# Reading a nanobody interface with Nematocida dTMP kinase

The target is dTMP kinase from Nematocida, possibly a single domain of it: MPKSLFVVIEGIDRSGKTTLARALQASLAERGIEVKHLRYPHRESTTGETIDRALKGGKKLSKEALHLLFAANRWEDSESLSSFLADENSSCTPSSSRIVLCDRYILSGASYSIANGLPEDFALAADKGLRAPDLTLFLDVSPESTAARGGFGDEIYERVDFQWKVYREMKNLLPGYTHAIIPTTDPKTTHATALALIVPLLE

The starting binder is a nanobody (VHH): QVQLVESGGGLVQAGGSLRLSCAASGFTTNNYVLYWYRQAPGKEREWVAAIIIKTGSTEYADSVKGRFTISRDNAKNTVYLQMNSLKPEDTAVYYCYVATYRGYWGQGTQVTVSA

The site lies near the target's C-terminus, where a strand (H179 to P183) leads through a loop (T184 to D186) into a helix bearing K188, T189, A192, T193, A196 and L197. The nanobody sets V33 and I52 against the helix, Y37 and W47 against P183, and Y35 between them.

Numbering is sequential along each chain and follows no antibody scheme. Every residue named here from 135 upward is the target's, and all lower numbers are the binder's. All structures and outcomes come from computation, and none has been measured.

## CDR1 and CDR3 along the strand and helix

The first step is N30->R/T100->S. N30 in CDR1 has no stable contact with the target, and T100 in CDR3 only grazes A196 and L197. The result is a large predicted gain, and both edits are carried forward. R30 also lacks a stable contact, S100 brushes only L197, and V33 stops resting on T189. These contacts do not explain the gain, and neither edit can be credited alone.

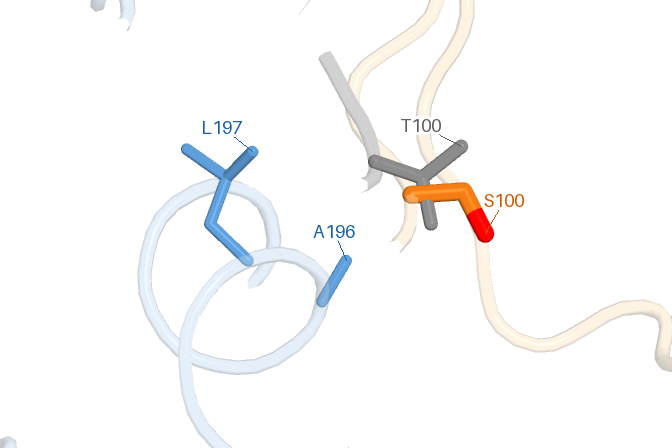
T100->S is shown near target A196 and L197, with the old side chain gray, the new one orange and target residues blue. Throughout, dashed lines are the polar contacts of just the one model drawn; the description keeps to bonds found in a majority of the models.

Next comes Y35->F/S100->Q. Y35 in CDR1 lies against P183, T189 and T193 and hydrogen-bonds to T193, while S100 skims L197. The calculation strongly disfavors the pair, which is dropped. The pose shifts: F35 keeps only its packing with T193, Q100 grazes H179, A180 and L197, V33 leaves A192, and E59 no longer rests on D186. Phenylalanine lacks tyrosine's hydroxyl, so a lost anchor is plausible, though the glutamine may contribute.

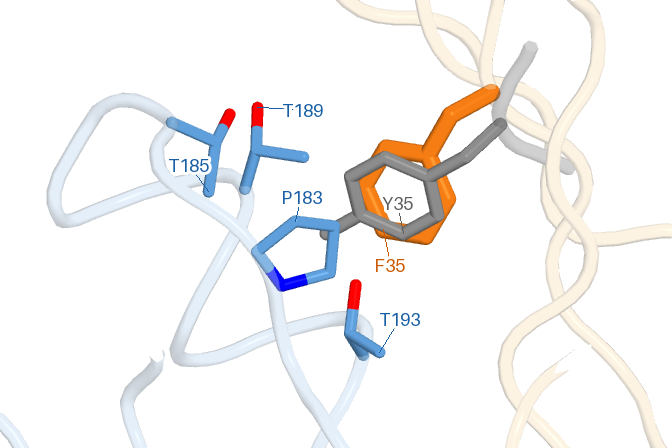
Y35->F is shown with target P183, T185, T189 and T193.

G103->E changes a CDR3 glycine that has no lasting target contact. It is far inferior by the score and is set aside. No reliable pose emerges, so there are no new contacts to read. Glycine may be needed for its small size or for backbone angles that other residues adopt poorly.

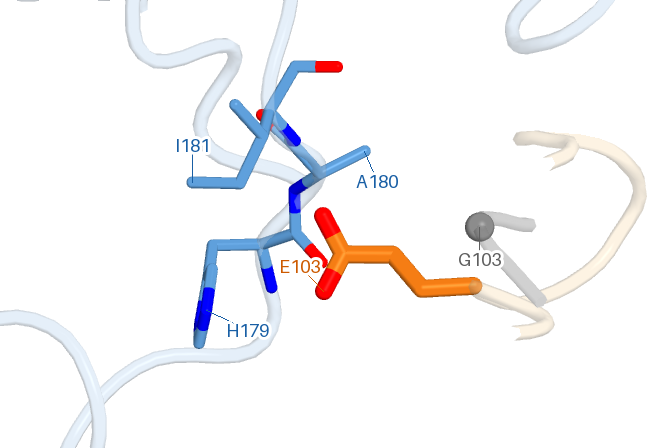
G103->E is overlaid on the earlier design's pose beside target H179, A180 and I181.

A99->L enlarges a CDR3 side chain that lightly touches T193 and L197. The edit is predicted to impair binding severely, and alanine stays. The variant cannot be placed on the target with confidence. A light contact need not mean spare room: the space beside the helix may hold a methyl group and little more.

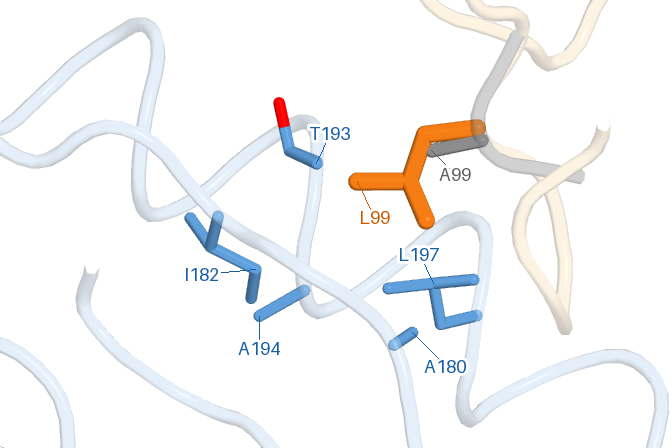
A99->L is overlaid on the earlier design's pose among target A180, I182, T193, A194 and L197.

Y35->F/S100->V again alters the tyrosine that spans P183, T189 and T193, together with the serine beside L197. This is a predicted loss, and neither edit is kept. F35 retains all of that packing but lacks the hydrogen bond to T193, and V100 grazes A196 and L197. Both phenylalanine variants suggest that the hydroxyl matters, although neither separates it from position 100.

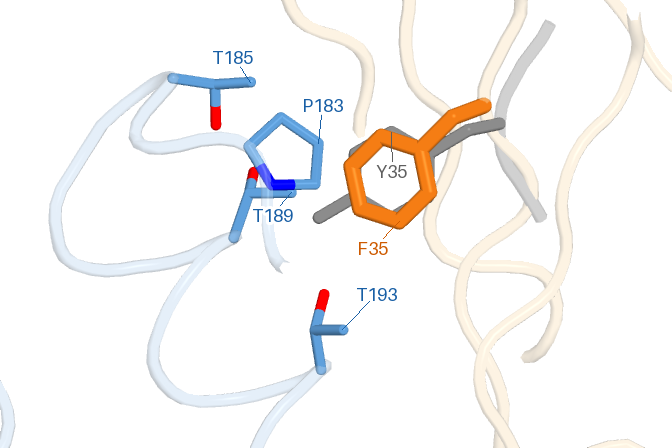
Y35->F is drawn against target P183, T185, T189 and T193.

Y101->I replaces a CDR3 aromatic ring that, in the best design so far, only brushes L197. The calculation favors the edit, and it is carried forward. I101 settles against T178, just before the target's strand, while Y35 loses its packing with T193 but keeps the hydrogen bond. The compact, branched side chain probably fits the nonpolar part of T178, turning a glancing contact into a firmer one.

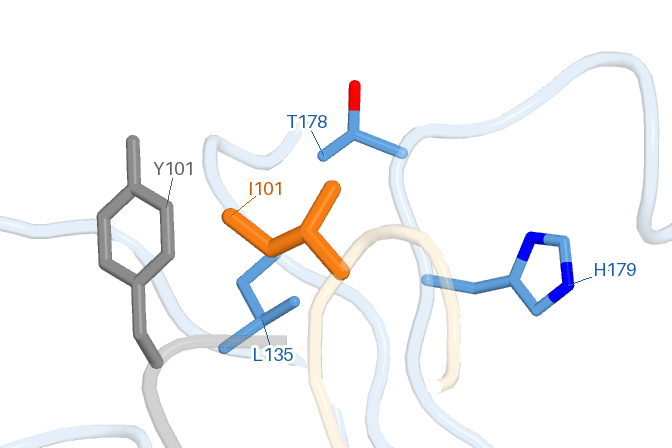
Y101->I is shown near target L135, T178 and H179, with the old binder overlaid on the new pose.

## CDR2 at the loop and the start of the helix

E59->P acts on a CDR2 glutamate that lies against T185 and D186. It hydrogen-bonds to T185, T189 and the backbone of D186, despite sitting near that aspartate's like charge. A large predicted loss follows, and the edit is discarded. The nanobody takes a different pose, with P59 against P200. Proline cannot make those side-chain hydrogen bonds and constrains the backbone, and either effect could undo the original arrangement.

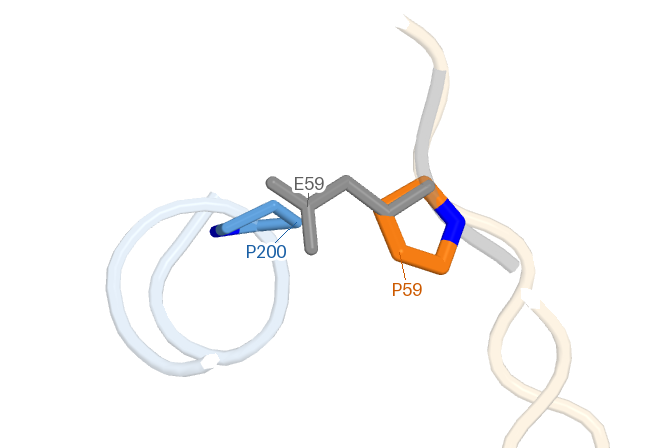
E59->P is shown with target P200, with the old binder overlaid on the new pose.

A50->S adds a hydroxyl to a CDR2 residue in faint contact with T189. The variant is inferior by the score, so A50 remains. S50 touches T189 just as faintly, but W47 comes away from P183 and E59 loses its hydrogen bond to T189. The hydroxyl appears to disturb its neighbors without finding a partner on the target.

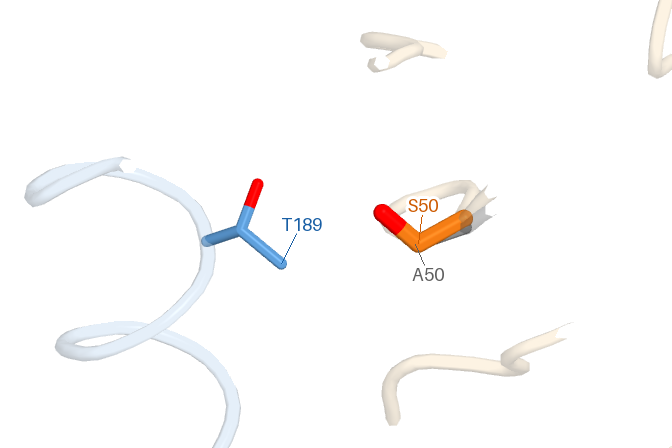
A50->S is shown next to target T189.

## The central tyrosines and CDR3

A99->F puts a ring where alanine now grazes I181, T193 and L197. It is heavily disfavored by the calculation and is not kept. As with leucine, no trustworthy pose results. Aliphatic and aromatic replacements fare alike, which points to size as the likely problem.

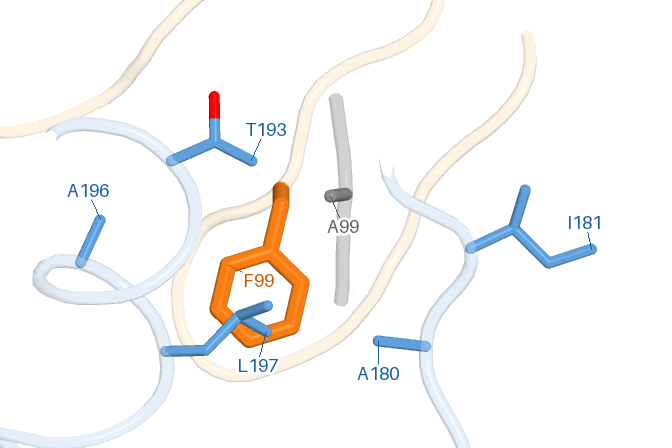
A99->F is overlaid on the earlier design's pose among target A180, I181, T193, A196 and L197.

The next step is Y35->I/I101->Q. Y35 rests on P183 and T189 and hydrogen-bonds to T193, while I101 lies against T178. Together the edits are predicted to impair binding, and both are dropped. In a shifted pose, I35 meets T185 and T189, and Q101 leans on P200 and forms a backbone-to-backbone hydrogen bond with A196. Y37 gains hydrogen bonds to the backbone of P183 and T184, and W47 trades P183 for D186. V33 leaves T193, and E59 loses its bond to T189. The new contacts apparently fail to repay the lost ones, though the cost cannot be assigned to either edit.

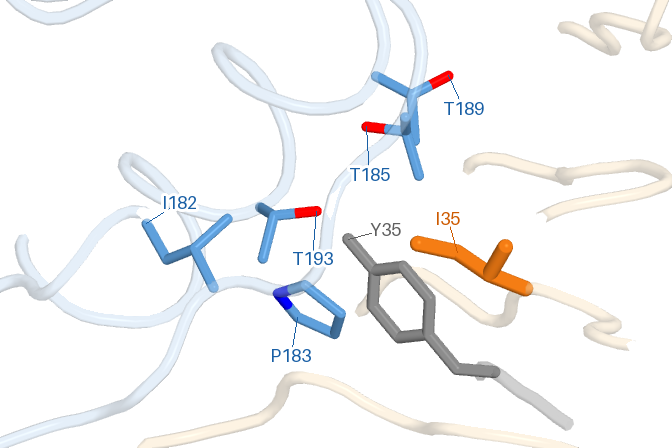
Y35->I is shown with target I182, P183, T185, T189 and T193.

Y97->S shortens the CDR3 tyrosine that hydrogen-bonds to the backbone of I181. The predicted loss is large, and tyrosine stays. S97 makes no stable target contact and Y37 leaves P183, although Y35 regains its packing with T193. Serine also has a hydroxyl, but it probably cannot reach the strand.

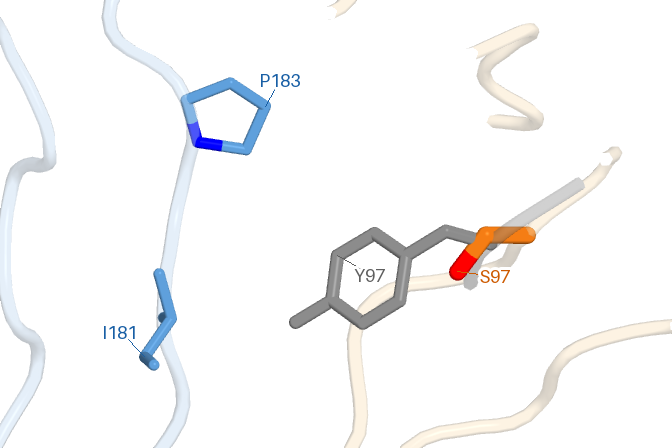
Y97->S is shown beside target I181 and P183.

I101->S swaps the isoleucine resting on T178 for a small polar residue. It proves far inferior by the score and is rejected. The binder adopts another pose, in which S101 merely skims I181. This supports the inference that a well-fitted nonpolar side chain here helps hold CDR3 in place.

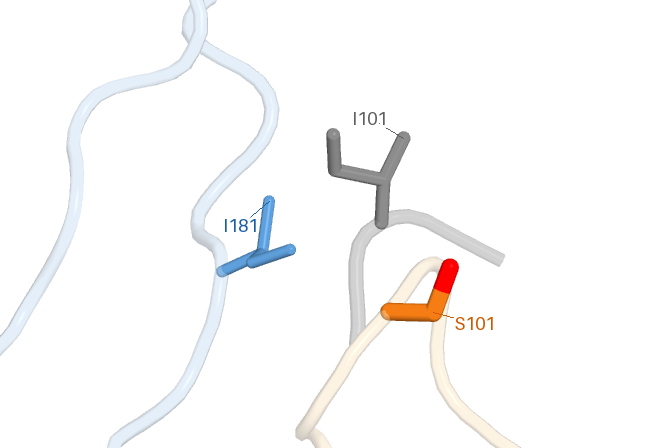
I101->S is shown near target I181, with the old binder overlaid on the new pose.

## Around target D186 and binder position 100

E59->D shortens the glutamate that bonds to T185, T189 and the D186 backbone, while keeping its charge. The edit is predicted to improve binding and joins the best design so far. D59 still lies against D186, near its like charge, and bonds to its backbone. It gives up the threonine contacts, while Y35 packs against T193 again. The shorter, less flexible side chain may let the interface seat better, even at the price of hydrogen bonds.

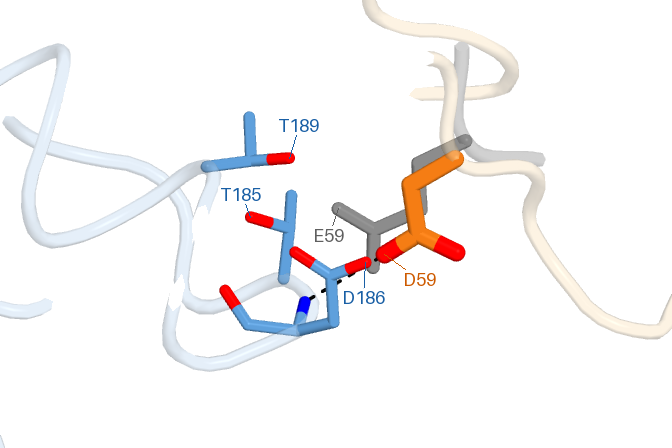
E59->D is shown with target T185, D186 and T189.

S100->G removes a side chain at a position that grazes H179, A180 and L197. The score is essentially unchanged, and serine is retained. G100 makes the same faint contacts, suggesting that the serine side chain contributes little.

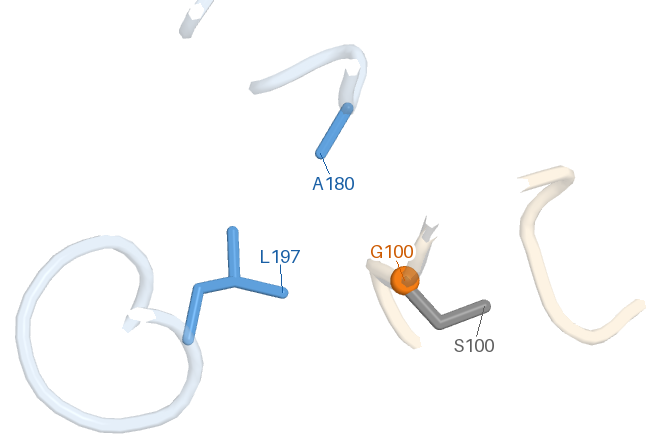
S100->G is shown near target A180 and L197.

D59->R/S100->M reverses the charge of the residue bonded to the D186 backbone and enlarges the one skimming H179, A180 and L197. The calculation disfavors this by a wide margin, and neither edit is kept. R59 packs against D186 and forms a salt bridge with it, but the backbone hydrogen bond is gone. M100 keeps the light contacts, and Y97 gains packing with P183. The backbone bond may matter more than matching charges, though methionine's bulk could also be responsible.

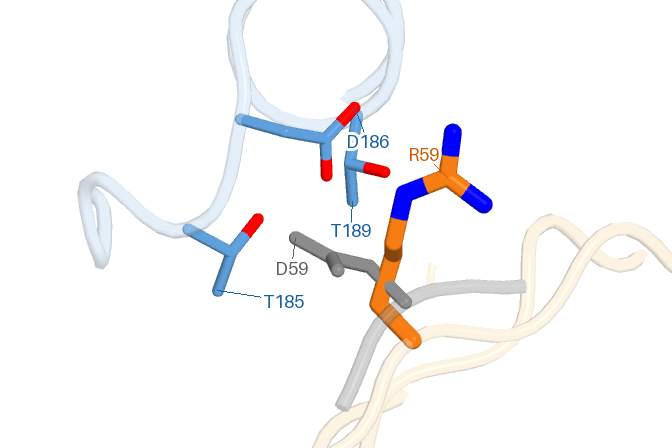
D59->R is shown with target T185, D186 and T189.

## The whole interface

The overall best design carries N30->R/E59->D/T100->S/Y101->I. It is far superior to the start by the score, and its interface is predicted with confidence. In that model, I101 rests on both L135 and T178, and S57 hydrogen-bonds to K188.

Its sequence is: QVQLVESGGGLVQAGGSLRLSCAASGFTTRNYVLYWYRQAPGKEREWVAAIIIKTGSTDYADSVKGRFTISRDNAKNTVYLQMNSLKPEDTAVYYCYVASIRGYWGQGTQVTVSA

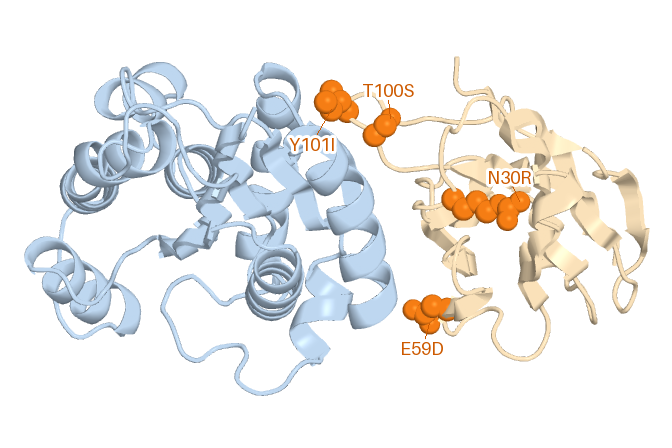
The final complex is shown with the target pale blue, the binder pale orange and the side chains that differ from the start as orange spheres.

The predictions favor a binder that covers target P183 with aromatic rings (Y35, Y37 and W47) and meets the helix with nonpolar V33 and I52. They favor tyrosine at 97 to reach the I181 backbone, and probably at 35 to bond with T193, although Y35 is never edited alone. Among the residues tried, aspartate does best at 59, against the D186 backbone, and isoleucine does best at 101, against T178.

Small residues are preferred nearby: alanine at 50 and 99, glycine at 103, and serine or glycine at 100. The calculations argue against bulk at 99, glutamate at 103, proline at 59, and serine at 50, 97 or 101. They also caution against trading the established contacts for a new salt bridge or hydrogen bond, since neither guarantees a predicted gain.